Interface mutations in a minibinder designed against Bla g 4

The target is the allergen Bla g 4 from the German cockroach, Blattella germanica, modelled with the sequence: NEDCFRHESLVPNLDYERFRGSWIIAAGTSEALTQYKCWIDRFSYDDALVSKYTDSQGKNRTTIRGRTKFEGNKFTIDYNDKGKAFSAPYSVLATDYENYAIVEGCPAAANGHVIYVQIRFSVRRFHPKLGDKEMIQHYTLDQVNQHKKAIEEDLKHFNLKYEDLHSTCH

The starting design is a helical minibinder of 77 residues: SDEEKAFEELENLLKKRKYMSEKKFLKKLEKFLDKQKDIITKEKLKKIIKFLRKKFKKGPKLSDNDIDMVLEDVYED

Predicted structure:
């Protein structure tokens, strides 16, 4: 089996309760992620995960559902879409819980490995319906810029620079 | 809009949890969400109640993240 996790986490004792909630993926190392614009993961109560994204082919916003299992700083997402089961491993490499996180994973669609930066999303900051793609993108860029120093400091531990990542929601 | 007003009312109720008994709070929450039949299913309501009961074992105050998760789940399309 290929070893997915290439980096040691800065948060090996991840606080799952603080990590739960919604995150927007802003940018990552794999160009394949650009097919999924403004991907939002909602780590709900119990083990439920609800994910939403906009297809790069411009059709509409898609919702898929899955379940997560956390252990340490790692989690697995198991999606079951129309009888097809997809499973992928992930590791939270860094986070301040309230604003951003950096995650490593090996989803099938990302050339087998990706590291991405995600931004905390709070429904109370926006209208309850997130139908305005431009507003989401402007929010995401603004939040990246507000926390750029911390994000870059953590990315440096993994030999990455934000400017080299492929943008997926700005 | 009516949806924005309902959202704010639910947010305020969740913030007021610490000022009332668990029984009174859950009764008010169920009554409020019953008025929102077009938005929330009985299955989702049961999951929200179960989550909140677990949180109340540790104290009456809901964190900002707890409030966000309930609001997002109720108003998810």
């Amino acid at each position: 089996n290929e070893d997915c996790f290439r980096h040691e986490s800065l948060v090996p004792n991840l606080d799952y309760e603080r990590f739960r909630g919604s995150w927007i993926i802003a940018a990552g190392t794999s160009e394949a992620l650009t097919q999924y614009k403004c991907w939002i993961d909602r780590f709900s109560y119990d083990d439920a995960l609800v994910s939403k994204y906009t297809d790069s082919q411009g059709k509409n916003r898609t919702t898929i559902r899955g379940r997560t299992k956390f252990e340490g700083n790692k989690f697995t997402i198991d999606y079951n879409d129309k009888g097809k089961a997809f499973s992928a491993p992930y590791s939270v490499l860094a986070t301040d819980y309230e604003n951003y996180a950096i995650v490593e994973g090996c989803p099938a669609a990302a050339n087998g490995h990706v590291i991405y930066v995600q931004i905390r999303f709070s429904v109370r900051r926006f209208h309850p319906k997130l139908g305005d793609k431009e507003m989401i993108q402007h929010y995401t860029l603004d939040q990246v810029n507000q926390h750029k120093k911390a994000i870059e400091e953590d990315l440096k531990h993994f030999n990455l620079k934000y400017e080299d990542l492929h943008s997926t929601c700005h | 809009s009516d949806e924005e007003k309902a959202f704010e009312e639910l947010e305020n109720l969740l913030k007021k949890r610490k000022y009332m008994s668990e029984k009174k709070f859950l009764k008010k929450l169920e009554k409020f969400l019953d008025k929102q039949k077009d938005i929330i299913t009985k299955e989702k309501l049961k999951k929200i109640i179960k989550f909140l009961r677990k949180k109340f074992k540790k104290g009456p105050k809901l964190s900002d993240n707890d409030i966000d998760m309930v609001l997002e789940d109720v108003y998810e399309d």

The site on the target spans strand residues Ser22, Arg42 and Tyr45, the stretch from Glu17 to Gly21, and the segment from Ser122 to Arg124. The binder's fourth helix lies across it, presenting Asp64, Asn65, Asp68, Met69, Leu71, Glu72 and Asp73. Its first helix reaches target Arg124, and its third reaches target Tyr45. All structures and binding effects described here are computed, and experiments would be needed to confirm them. Each variant is made from, and compared with, the working design, meaning the best design up to that point. Mutations always refer to the binder.

The variant Lys55→Asn/Glu72→Asn/Glu76→Gln is a poorer predicted binder than the starting design. The original side chains form salt bridges with target Glu17, Arg42 and Arg65, respectively, and binder Glu72 also hydrogen bonds to target Ser22. Neutral amides cannot pair charges in this way, which may account for the decline, although the variant cannot be placed reliably enough to inspect its contacts.

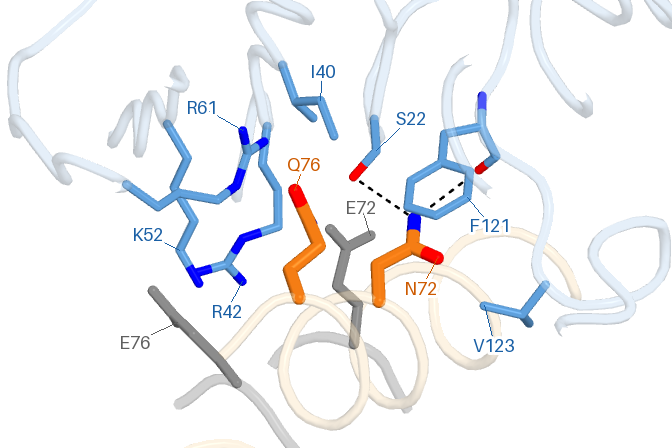
Glu72→Asn and Glu76→Gln, with old side chains in gray, new ones in orange, and target residues including Ser22, Arg42 and Val123 in blue. The close-ups each come from a single predicted structure, whose polar contacts are dashed; the description keeps to bonds found in a majority of the models.

Phe51→Met/Met69→Gln/Glu72→Asp also ranks worse. In the working design, binder Phe51 and Met69 both rest against target Tyr45, and the methionine extends to target Arg20 and Gly21. The mutations remove an aromatic ring, make a hydrophobic contact polar and shorten the acid that reaches target Arg42. Any of these could matter, and the modelled arrangement is too uncertain to distinguish them.

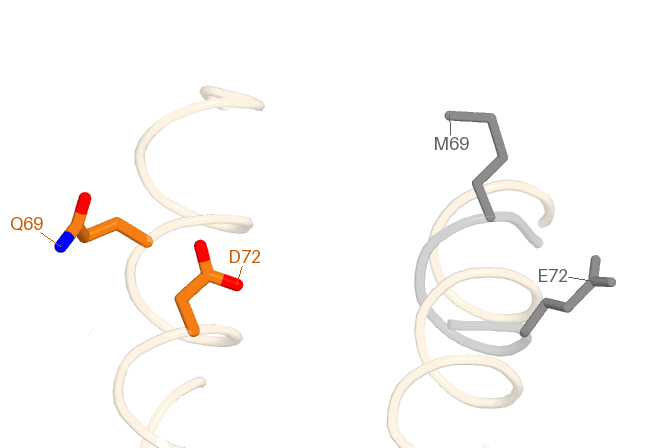
Met69→Gln and Glu72→Asp, with the old binder superimposed on the new pose and no target residue near enough to draw.

Arg17→Met/Leu45→Tyr/Ile48→Val leaves predicted binding essentially unchanged and is not adopted. Binder positions 17 and 45 make no persistent contact with the target before or after mutation. The shorter valine only grazes target Tyr45, while binder Ile67 gains contact with target Arg124 and binder Asp77 pairs with target Lys52. These changes may offset one another.

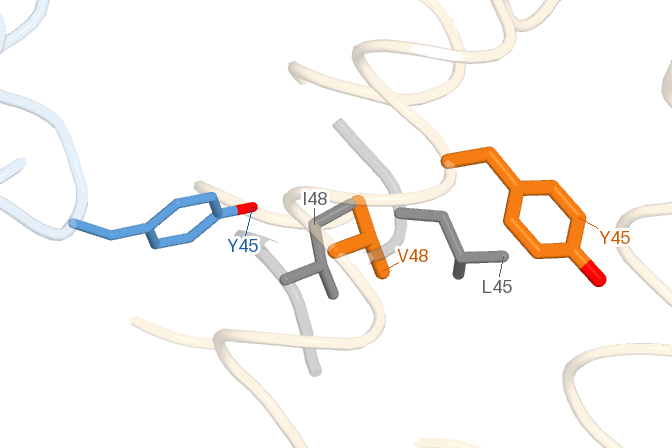
Binder mutations Ile48→Val and Leu45→Tyr, shown with target Tyr45.

Leu45→Tyr/Ile48→Pro/Asp73→Asn is predicted to improve binding and becomes the working design. Proline preserves the contact that isoleucine makes with target Tyr45, and neighbouring binder Lys47 now lies against the same residue. Proline rings often sit well on aromatic faces, so better enclosure of this tyrosine is a plausible explanation. The gain comes even though binder Asn73 gives up the salt bridge with target Arg42. The binder's own Tyr45 has no lasting target contact, and none of the three mutations can be credited individually.

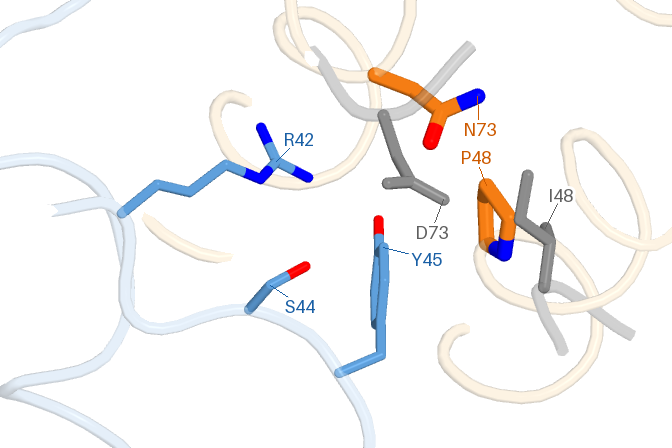
Asp73→Asn and Ile48→Pro beside target Arg42, Ser44 and Tyr45.

With Lys18→Pro/Leu33→Phe/Asp38→Asn, predicted affinity is lower. None of these positions engages the target steadily, yet the interface changes. Binder Lys47 loses target Tyr45, binder Met69 loses target Arg20, and binder Asp66 approaches the like charge of target Glu17. An indirect effect on the binder's shape, perhaps from the loop mutations at 18 and 38, could outweigh the new contacts made by binder Glu3 and Asn65.

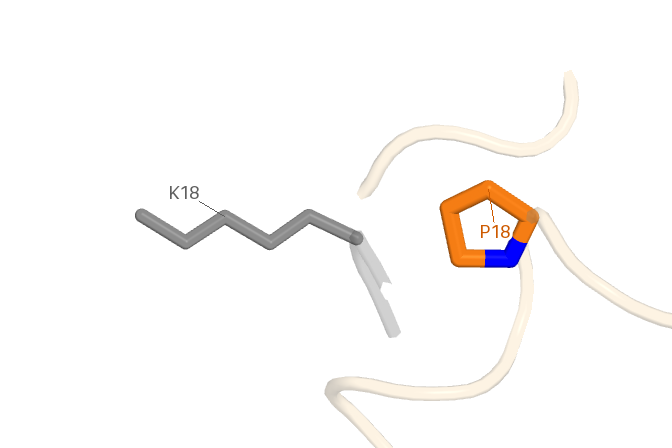
Lys18→Pro, with the old binder overlaid on the new pose and no target residue within drawing distance.

Leu33→Phe/Gln36→Asn/Tyr75→Phe ranks better, and all three mutations are carried forward. Positions 33 and 36 lie in the binder's second helix and position 75 in its fourth. Neither the old nor the new side chains hold a steady contact with the target, so the contacts do not explain the gain. Because Leu33→Phe also occurs in the preceding variant, its presence alone does not decide the outcome.

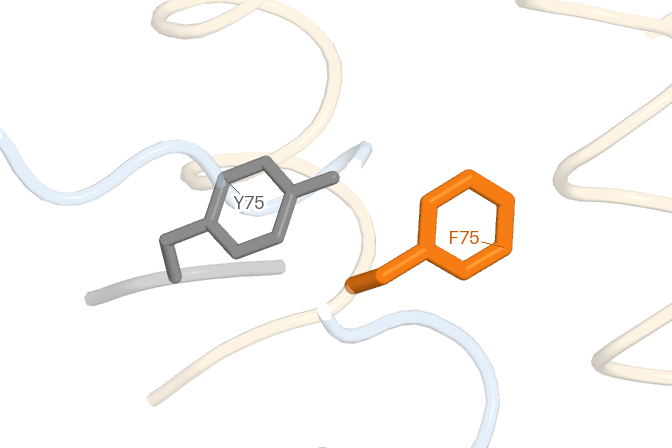
Tyr75→Phe, with the old binder superimposed on the new pose and no target residue close enough to show.

Asn65→Glu/Glu72→Asp/Glu76→Asp is a much poorer predicted binder. Binder Asn65 hydrogen bonds to the backbone of target Arg20, whereas the glutamate lies against target Arg18 and near the like charge of target Glu98. Binder Asp72 keeps the hydrogen bond to target Ser22 but loses the salt bridge with target Arg42, and binder Asp68 loses its hydrogen bond to target Ser122. New salt bridges from binder Asp76 to target Arg42 and Lys52 apparently fail to compensate.

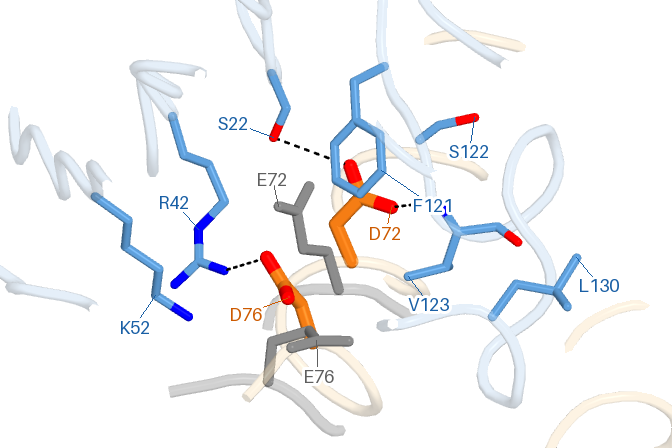
Glu72→Asp and Glu76→Asp among target residues including Ser22, Arg42, Lys52 and Ser122.

Pro48→Met/Asn65→Lys/Asn73→Trp ranks far worse. In the working design, binder Pro48 and Asn73 both touch target Tyr45, while binder Asn65 bonds to the target backbone. Each replacement is larger and may crowd a place suited to a compact residue. This remains an inference, since the variant yields no dependable model of the complex.

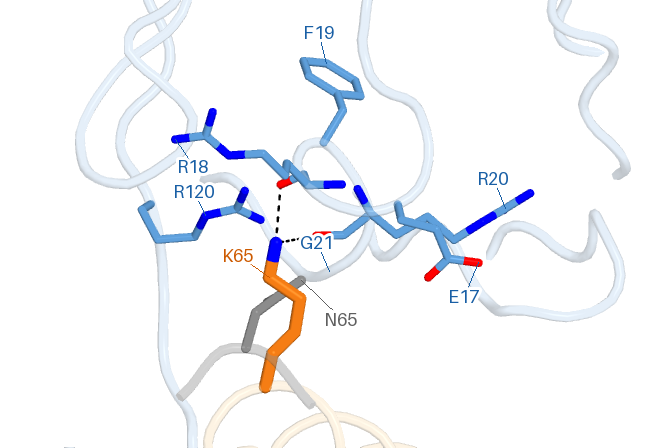
Asn65→Lys beside target residues Glu17 to Gly21 and Arg120.

Glu11→Arg/Leu71→Asp is predicted to impair binding severely. Both original side chains lie against target Arg124. An arginine at binder position 11 would bring positive charges together, and an aspartate at 71 would remove nonpolar surface that can shelter the target arginine's side chain. The variant's position on the target is uncertain, so neither effect can be confirmed.

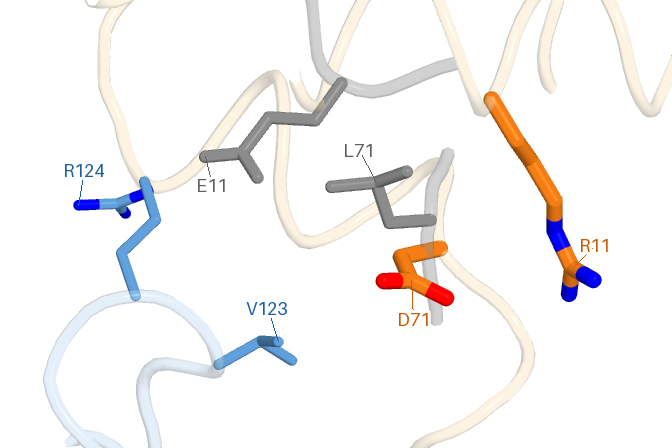
Leu71→Asp and Glu11→Arg with target Val123 and Arg124.

For Glu4→Met/Asp64→Tyr/Glu76→Trp, predicted affinity is much lower. The tryptophan spreads over target Phe121, Val123, Phe126, Pro128 and Gly131, and the methionine also touches more of the target than its predecessor. However, binder Tyr64 merely leans on target Arg124, where the aspartate supplies a salt bridge and a backbone hydrogen bond, and binder Phe7 loses that arginine too. Added hydrophobic contact at the periphery seems a poor exchange for these interactions.

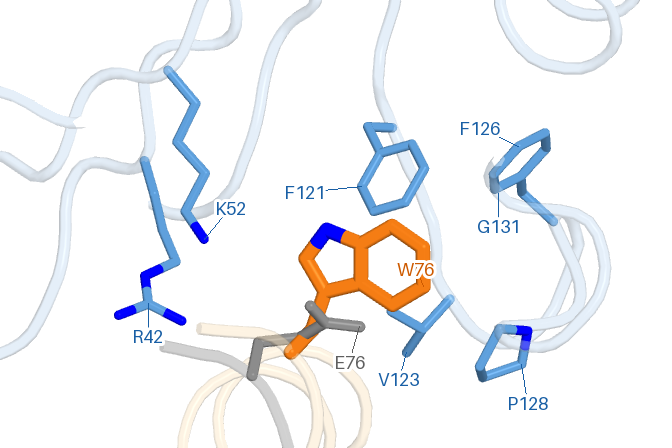
Glu76→Trp among target residues including Arg42, Phe121, Val123, Phe126 and Pro128.

Glu3→Gln/Lys15→Glu is a better predicted binder and becomes the working design. Binder Lys15, in the first helix, places a positive charge near target Arg124, and glutamate turns this repulsion into a salt bridge. Binder position 3 goes from a marginal contact with target His127 to no persistent contact. The charge reversal is therefore the likelier cause, although it is not tested alone.

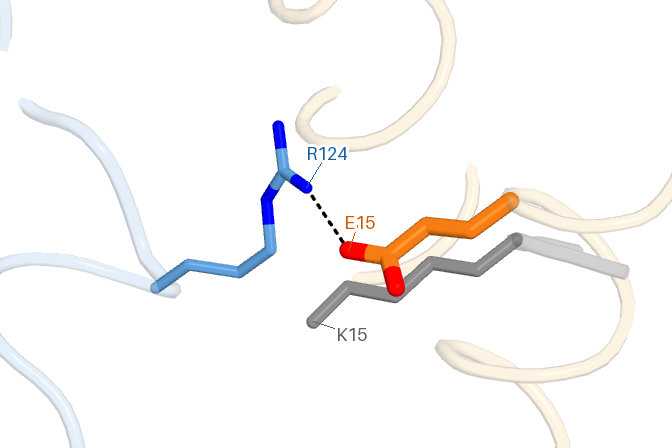
Lys15→Glu beside target Arg124.

Lys55→Arg/Met69→Glu ranks far worse. Binder Met69 nestles among target Arg20, Gly21, Ser44 and Tyr45. Glutamate instead forms a salt bridge with target Arg20 and a hydrogen bond to target Ser44, while binder Arg55 fails to keep the salt bridge with target Glu17. The binder shifts, and its Lys47 and Pro48 both leave target Tyr45. As with the earlier variant carrying glutamine at 69, the result suggests that this position needs a nonpolar side chain.

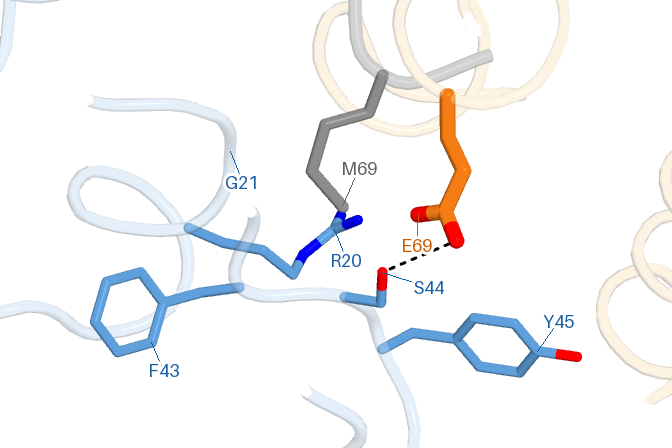
Met69→Glu with target Arg20, Gly21, Phe43, Ser44 and Tyr45.

Asn65→Glu/Glu72→Asp/Asn73→Phe is predicted to impair binding greatly. The original residues hydrogen bond to the target's Arg20 backbone, Ser22 and Arg42, respectively. No reliable placement emerges for the variant, but its first two mutations recur from an earlier steep decline, and a phenylalanine side chain cannot hydrogen bond as asparagine does. Disruption of this polar row is a reasonable interpretation.

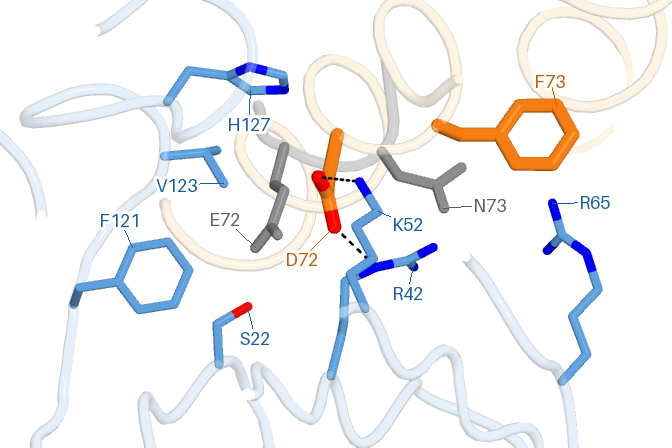
Glu72→Asp and Asn73→Phe with target residues including Ser22, Arg42 and Val123.

Asp68→Ser/Glu72→Asn gives much lower predicted affinity. The new side chains retain the hydrogen bonds to target Ser122 and Ser22, and the asparagine adds others to the backbone of target Phe121 and Val123. Both negative charges disappear, however, along with the salt bridge from binder position 68 to target Arg124 and the contact from position 72 to target Arg42. Although binder Glu11 gains a salt bridge with target Arg124, neutral hydrogen bonding appears insufficient beside these arginines.

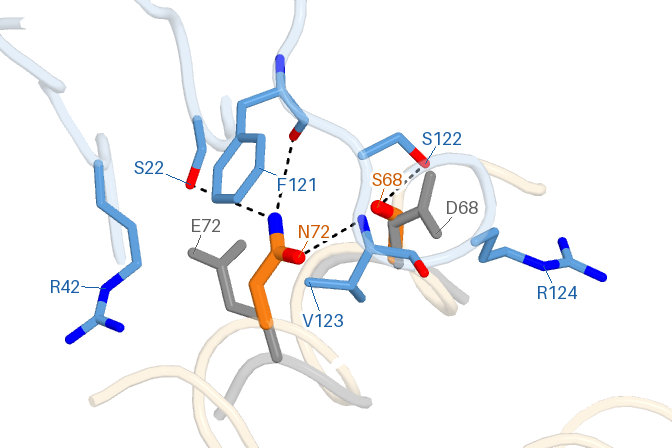
Glu72→Asn and Asp68→Ser with target Ser22, Arg42 and Phe121 to Arg124.

The best design overall is the working design obtained with Glu3→Gln/Lys15→Glu: SDQEKAFEELENLLEKRKYMSEKKFLKKLEKFFDKNKDIITKEKYKKPIKFLRKKFKKGPKLSDNDIDMVLENVFED

It also carries Leu45→Tyr/Ile48→Pro/Asp73→Asn and Leu33→Phe/Gln36→Asn/Tyr75→Phe. It is a far better predicted binder than the starting design, and its interface is modelled with moderate confidence.

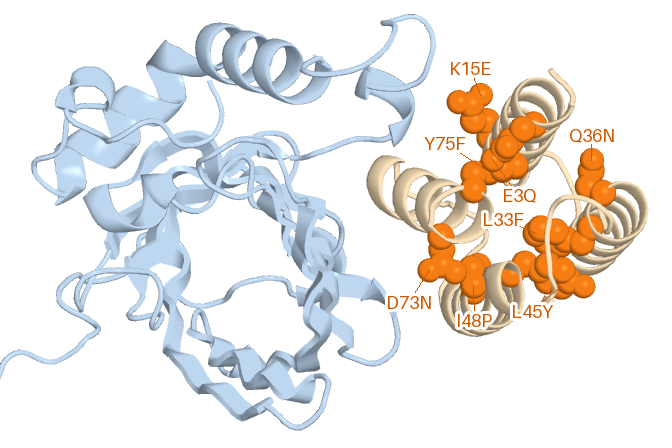
The whole final complex, with the target in pale blue, the binder in pale orange and side chains that differ from the start as orange spheres.

The predictions favor a binder that surrounds two target residues, Arg124 and Tyr45. Around the arginine, they favor acids at binder positions 11, 15, 64 and 68, supported by nonpolar Phe7, Ile67 and Leu71. Around the tyrosine, they favor close contact from binder Pro48, Phe51 and Met69, with binder Lys47 and Lys55 pairing with target Asp46 and Glu17. Along the fourth helix, compact asparagines at 65 and 73 and a full-length glutamate at 72 supply hydrogen bonds, and every variant that shortens that glutamate ranks worse. Because the mutations come in groups, these individual preferences remain inferences. Within that limit, the predictions argue against positive charge near target Arg124, a polar residue at binder position 69, bulky aromatics at 64 or 73, and giving up central interactions for extra contact at the edge of the site.